Designing a nanobody against a PadR family regulator

A protein surface that mixes hydrocarbon with polar and charged groups poses a chemical problem: a binder must cover the greasy parts while compensating any polar group it takes away from water. The largely helical site considered here, on a PadR family transcriptional regulator from Peribacillus, is such a surface. Every structure below, and every gain, loss or tie, is computed rather than measured.

Target sequence: MEDKLNQLKRAMKRTVFADVKFTDKQKTAIKQRLVQAKESDEEVMIAIFRILQEDQSGYQIMSSLIRRGIEKFTEQEGILYTMLHDLEQRGFIEAKWEQTEKKSYCLSNKGRRMLAKSESKQNAGSYILQTVLEG

Starting nanobody: EVQLLESGGGEVQPGGSLRLSCAASGFTVSSSPMSWYRQAPGKQREWVSVILTSGETYYAESVKGRFTISRDNAKNTLYLQMSSLRAEDTAVYYCARILLLYLLRYSPSWGQGTLVTVKP

Here is the predicted structure of the unmutated complex.
Amino acid sequence: MEDKLNQLKRAMKRTVFADVKFTDKQKTAIKQRLVQAKESDEEVMIAIFRILQEDQSGYQIMSSLIRRGIEKFTEQEGILYTMLHDLEQRGFIEAKWEQTEKKSYCLSNKGRRMLAKSESKQNAGSYILQTVLEG
Amino acid sequence: EVQLLESGGGEVQPGGSLRLSCAASGFTVSSSPMSWYRQAPGKQREWVSVILTSGETYYAESVKGRFTISRDNAKNTLYLQMSSLRAEDTAVYYCARILLLYLLRYSPSWGQGTLVTVKP
């Protein structure tokens, strides 16, 4: 507990958001999330890319993440859909409709090349996350 | 200043309907993904529905087919149309602005939410 609290204090000092003004409630929520985080953003991103080598519905993506021990989106499924939409807008994944109301996702050619390149890196998840954030 | 103000809750019989509203100021509701959450007594807050900037909508399985999320850009307002209400839908309902930065989820206004009670 105390080591995670110290990590939180260091993260708050070094965060790129140091100049962004937050309310006390927002600061508390950020600290709670950092202390309680179980999966890194790198771990989540590489898992999503690996899952999307095949066509997957949002439900199938959720199920696969849970099977991999990733619970980040449990009770927060709207965040997953938001992330998938952003990845689609950035050109890393493609969406298609298999039926009138059933949407599925897979890696685009750009996403597949990036995943393939990442597998030669010491930290594939970090490579993917940085590349996605850079656009 | 960004604010979100929920309204439209109340008491309703099982099978009844309600429409919740979330008036936004300080940003345009179409410029961010917008979501509804709910918290029943003694439970953690859970996601209900999201509308993306594209207009695509998604729903928690427990409400799919019964709830409809929408927005009115002219009124800068998010809506949740609830029908076929059940006792398990009793909760305080909150709207939220969804920010893409996963390390920091930021909603500048949660309000106090709006209570929906489905009478037994």

Numbering runs sequentially along each chain, without an antibody scheme. Residues belong to the binder unless identified as the target's. Each candidate is made from, and compared with, the current lead, initially the starting nanobody.

1. Problem: For predicted binding, is the candidate with p.Leu101Ile and p.Pro108Leu an upgrade or a downgrade? Solution: A large upgrade, and it becomes the current lead. Neither original CDR3 residue has a steady target contact. Now Ile101 rests against target Ala11, while Leu108 grazes target Gln76 and Ile79. The pose shifts, and Leu103 reaches target Leu87. Altered branching and the removal of proline's constraint may reseat the loop, but neither edit can be credited alone.

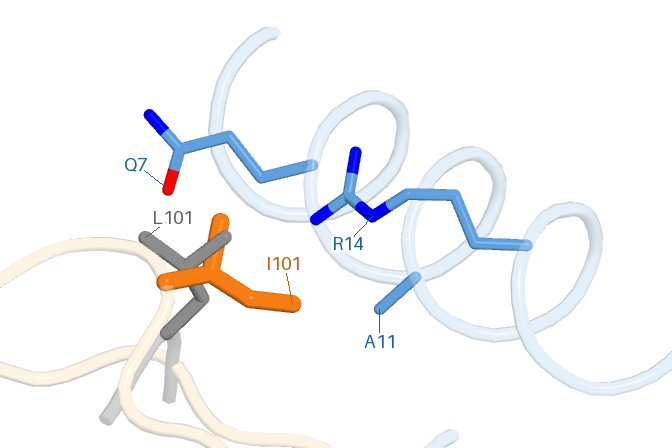
The p.Leu101Ile edit, old side chain gray and new orange, with target Gln7, Ala11 and Arg14 in blue. These views use one predicted model apiece and draw its polar contacts as dashes; only those that persist from model to model count as bonds in the text.

2. Problem: Consider p.Tyr58Ile with p.Ile98Arg. Does the pair raise, lower, or preserve predicted binding? Solution: Lowers it sharply. In the current lead, CDR2's Tyr58 lies against target Tyr81 and Lys103 and hydrogen-bonds to target Lys103 and Tyr105, while CDR3's Ile98 meets target Ile79. The candidate cannot be placed reliably on the target. Losing the phenol, putting charge beside hydrocarbon, or both could be responsible.

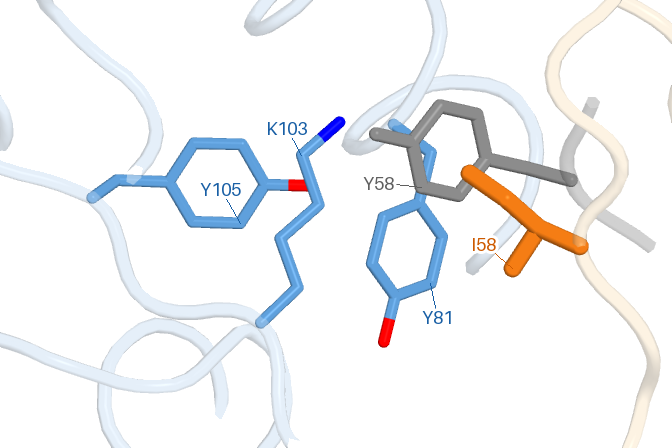
The p.Tyr58Ile edit with target Tyr81, Lys103 and Tyr105.

3. Problem: How would binding shift if the binder took on p.Leu103Val? Solution: It is predicted to strengthen, making this the current lead. Both leucine and valine at this CDR3 position contact target Met45, Leu87 and Val132, so the contacts do not explain the gain. The shorter side chain may fit this hydrophobic patch with less strain.

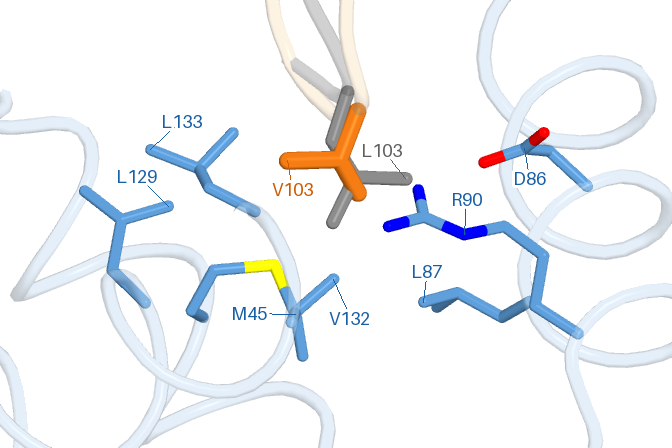
The p.Leu103Val edit with target residues including Met45, Leu87 and Val132.

4. Problem: Is p.Arg105His an upgrade or a downgrade for modelled binding? Solution: A downgrade. In CDR3, Arg105 forms a salt bridge with target Asp41. Histidine touches and hydrogen-bonds to that carboxylate but is usually neutral, so the loss of charge pairing is the likely cost. Val103 also exchanges target Leu87 for target Leu129 and Leu133.

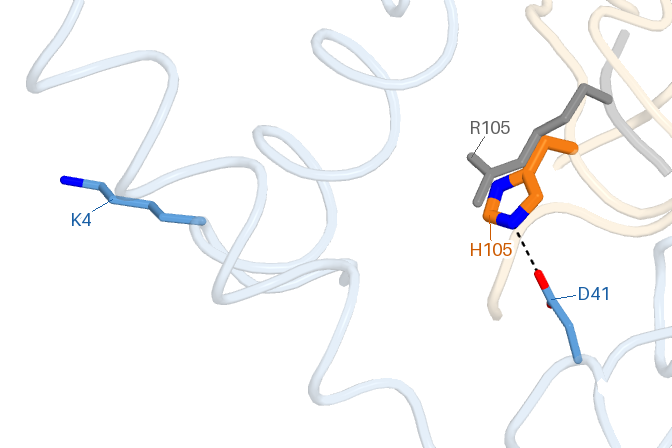
The p.Arg105His edit with target Lys4 and Asp41.

5. Problem: Consider p.Ile98Gln. Does it raise, lower, or preserve computed binding? Solution: Lowers it. Glutamine keeps isoleucine's contact with target Ile79 and adds a hydrogen bond to target Thr82. However, the pose moves: although some contacts form elsewhere, framework Tyr37 loses its hydrogen bond to target Gln76, Leu52 leaves target Tyr81, and Leu100 leaves target Asp86. The new bond apparently does not repay the rearrangement.

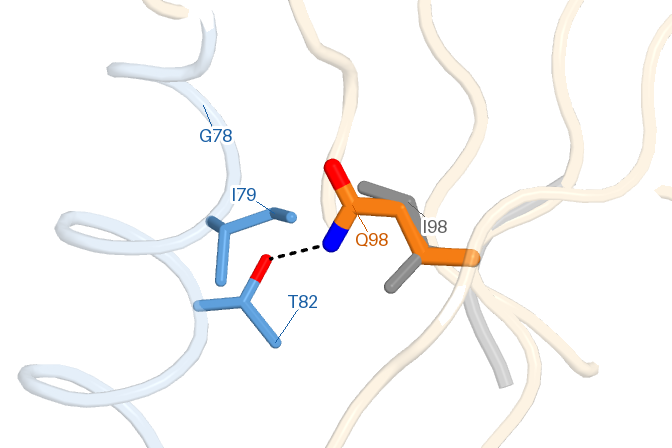
The p.Ile98Gln edit with target Gly78, Ile79 and Thr82.

6. Problem: How would binding shift with p.Leu104Gly? Solution: It is expected to weaken greatly. CDR3's Leu104 nestles among target Asp41, Val44, Met45 and Met83. Glycine retains the backbone hydrogen bond to target Lys72 but none of that packing, probably leaving a mostly hydrophobic hollow empty and the loop more flexible.

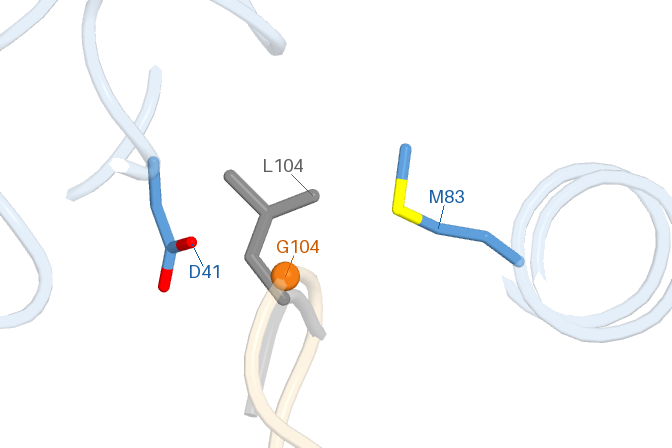
The p.Leu104Gly edit with target Asp41 and Met83.

7. Problem: For predicted binding, is p.Ile98Leu an upgrade or a downgrade? Solution: A downgrade. Leucine still meets target Ile79 and also touches target Thr82, while Leu52 loses target Tyr81. The local contacts offer no clear explanation. Because the two side chains are isomers, shape is the likelier issue, perhaps isoleucine's branch next to the backbone.

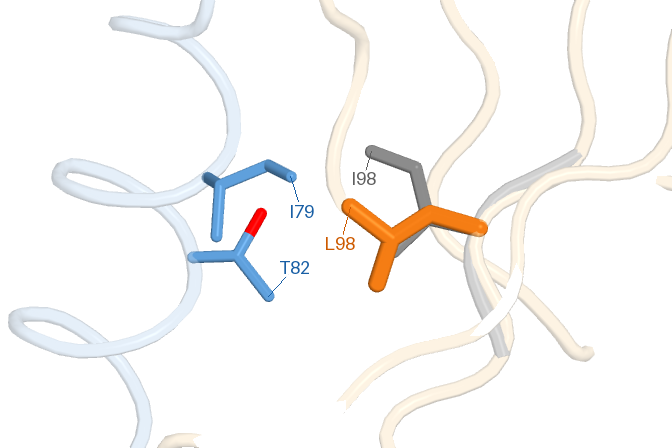
The p.Ile98Leu edit with target Ile79 and Thr82.

8. Problem: Consider p.Tyr106Pro. Does it raise, lower, or preserve modelled binding? Solution: Lowers it greatly. Tyr106 in CDR3 covers target Ile79 and Met83, whereas proline reaches only the former. Packing also lapses between Tyr37 and target Gln76, and between Leu52 and target Tyr81. Proline offers less surface to this greasy patch and may distort the loop too.

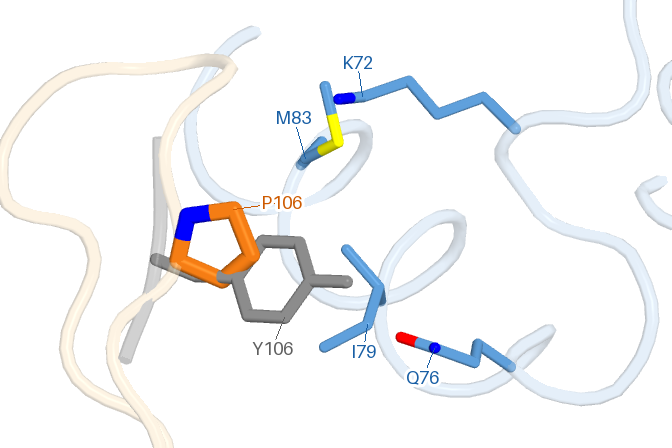
The p.Tyr106Pro edit with target Lys72, Gln76, Ile79 and Met83.

9. Problem: How would binding shift if the binder took on p.Leu52Phe? Solution: It is predicted to weaken severely. In CDR2, Leu52 sits against target Tyr81, Thr82 and His85 along one helix. With phenylalanine, no dependable bound arrangement emerges, so its contacts are unknown. The rigid ring may be too bulky for this space.

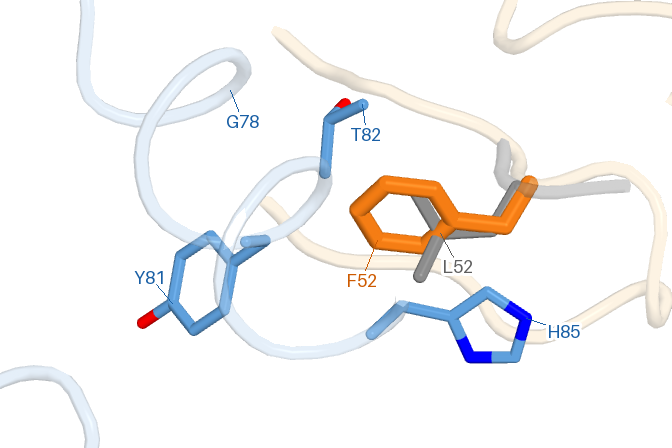
The p.Leu52Phe edit with target Gly78, Tyr81, Thr82 and His85.

10. Problem: Is p.Leu104Phe an upgrade or a downgrade for computed binding? Solution: A downgrade. The ring keeps leucine's packing partners and adds target Ile48, Lys72 and Phe73. Yet the backbone hydrogen bond to target Lys72 disappears, Val103 loses target Leu87, and Leu52 loses target Tyr81. Accommodating the larger group seems to cost more than the extra contact returns.

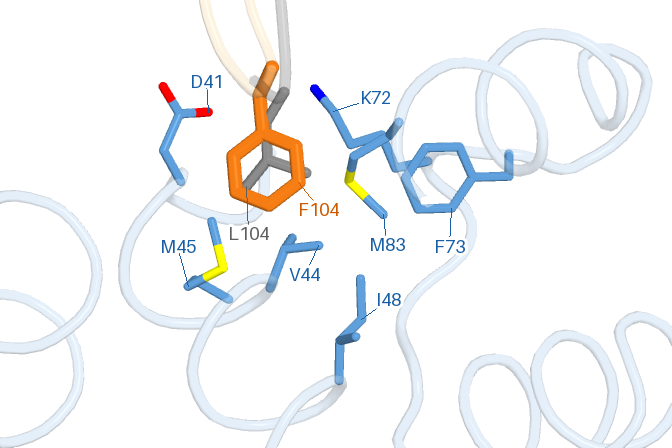
The p.Leu104Phe edit with target residues including Val44, Ile48, Lys72 and Phe73.

11. Problem: Consider p.Pro33Ser. Does it raise, lower, or preserve predicted binding? Solution: Raises it, and this candidate becomes the current lead. CDR1's Pro33 simply rests on target Thr82. Serine keeps that contact and adds a hydrogen bond, plausibly helping by giving the threonine a polar partner. Framework Trp47 gains packing and a backbone hydrogen bond with target Glu75, and Val50 replaces it against target Tyr81, although Leu52 loses target Thr82 and Val103 loses target Leu87.

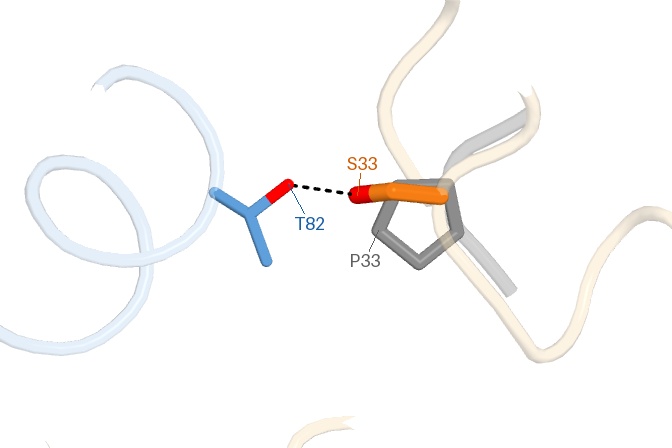
The p.Pro33Ser edit with target Thr82.

12. Problem: How would binding shift with both p.Val103Asn and p.Leu104Ala? Solution: It is expected to weaken. In the current lead, Val103 contacts target Met45, Val132 and Leu133; asparagine only skims target Asp86, Arg90, Leu129 and Leu133. Alanine reduces Leu104's packing to glancing contacts and lacks its backbone bond to target Lys72. Reduced hydrophobic burial is a plausible cause, though the edits' shares cannot be separated.

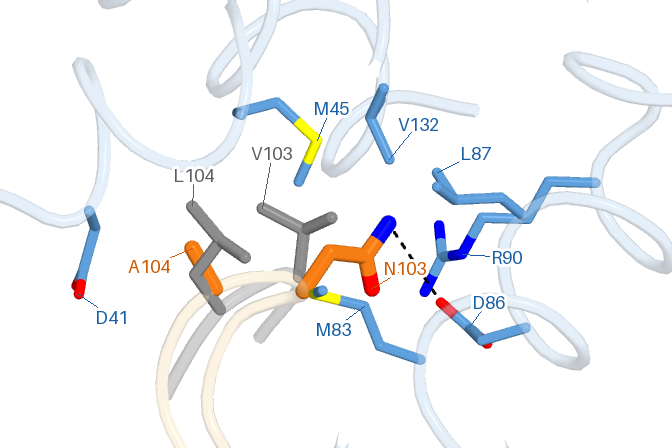
The p.Val103Asn and p.Leu104Ala edits with target residues including Asp41, Met45, Met83 and Val132.

13. Problem: With Ser33 now present, is p.Arg105His an upgrade or a downgrade for predicted binding? Solution: A downgrade again. The salt bridge to target Asp41 gives way to a hydrogen bond and packing, and Trp47 loses its hold on target Glu75. The same result in both backgrounds suggests that positive charge matters here.

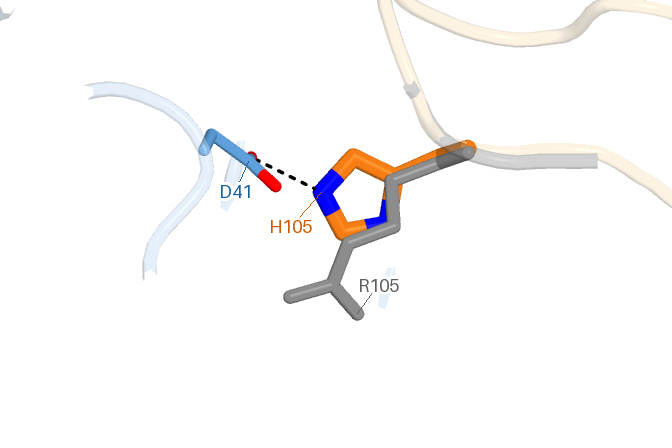
The p.Arg105His edit with target Asp41.

14. Problem: Consider p.Ser54Asn. Does it raise, lower, or preserve modelled binding? Solution: Roughly preserves it, and the current lead keeps serine. Ser54 in CDR2 just brushes target His85, while the longer asparagine makes fuller contact. Any benefit may be offset by taking the amide partly out of water.

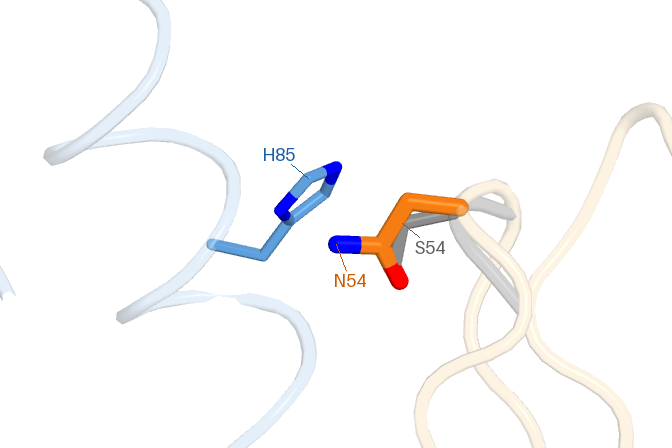
The p.Ser54Asn edit with target His85.

15. Problem: How would binding shift if the binder took on p.Ser33Leu and p.Leu104Gln? Solution: It is predicted to weaken greatly. Leu33 touches target Thr82 without serine's hydrogen bond. Gln104 keeps the backbone bond to target Lys72 and adds a hydrogen bond to the backbone of target Asp41, but loses packing against target Met45 and Lys72. Either an unpartnered threonine or an amide in greasy surroundings could hurt, and this candidate cannot distinguish them.

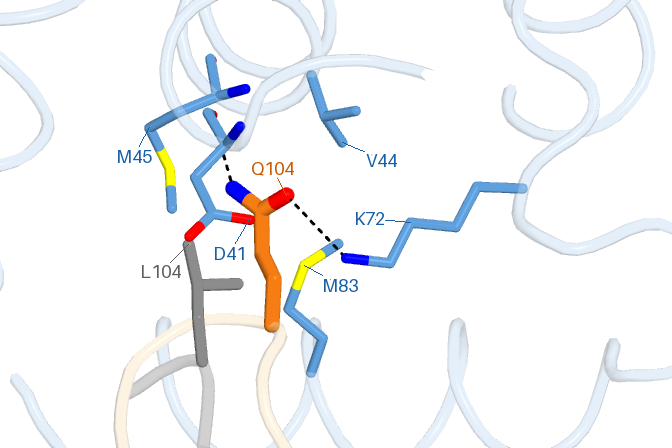
The p.Leu104Gln edit with target Asp41, Val44, Met45, Lys72 and Met83.

The best design overall is candidate 11, which carries p.Pro33Ser, p.Leu101Ile, p.Leu103Val and p.Pro108Leu. It is predicted to bind far better than the starting nanobody, with a confidently modelled interface.

Final sequence: EVQLLESGGGEVQPGGSLRLSCAASGFTVSSSSMSWYRQAPGKQREWVSVILTSGETYYAESVKGRFTISRDNAKNTLYLQMSSLRAEDTAVYYCARILLIYVLRYSLSWGQGTLVTVKP

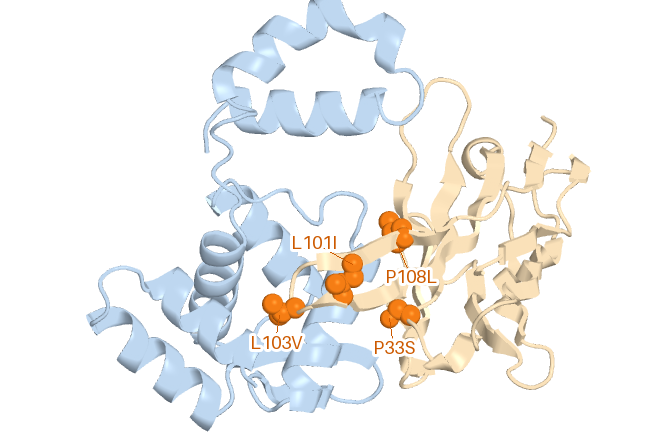
The final complex, with the target pale blue, the binder pale orange and side chains that differ from the start as orange spheres.

The predictions favor a CDR3 with closely fitted hydrophobic side chains: isoleucine at 98 against target Ile79, compact valine at 103 against target Met45 and Val132, leucine at 104 among target Val44, Met45 and Met83, and tyrosine at 106 across target Ile79 and Met83. They also favor positively charged Arg105 opposite target Asp41. Ile101 and Leu108 are supported only as a pair.

Elsewhere, they favor small, polar Ser33 beside target Thr82, and Leu52 against target Tyr81 and His85. Tyr58, tested only in a paired edit, hydrogen-bonds to target Tyr105. The unedited Tyr37, Trp47 and Glu56 add polar links to target Gln76, Glu75 and Lys103, respectively, while position 54 tolerates serine or asparagine.

The predictions argue against phenylalanine at 52 or 104, glycine at 104, histidine at 105, proline at 106, and glutamine or even leucine at 98. They give little reason to add a contact or hydrogen bond at the expense of the surrounding fit.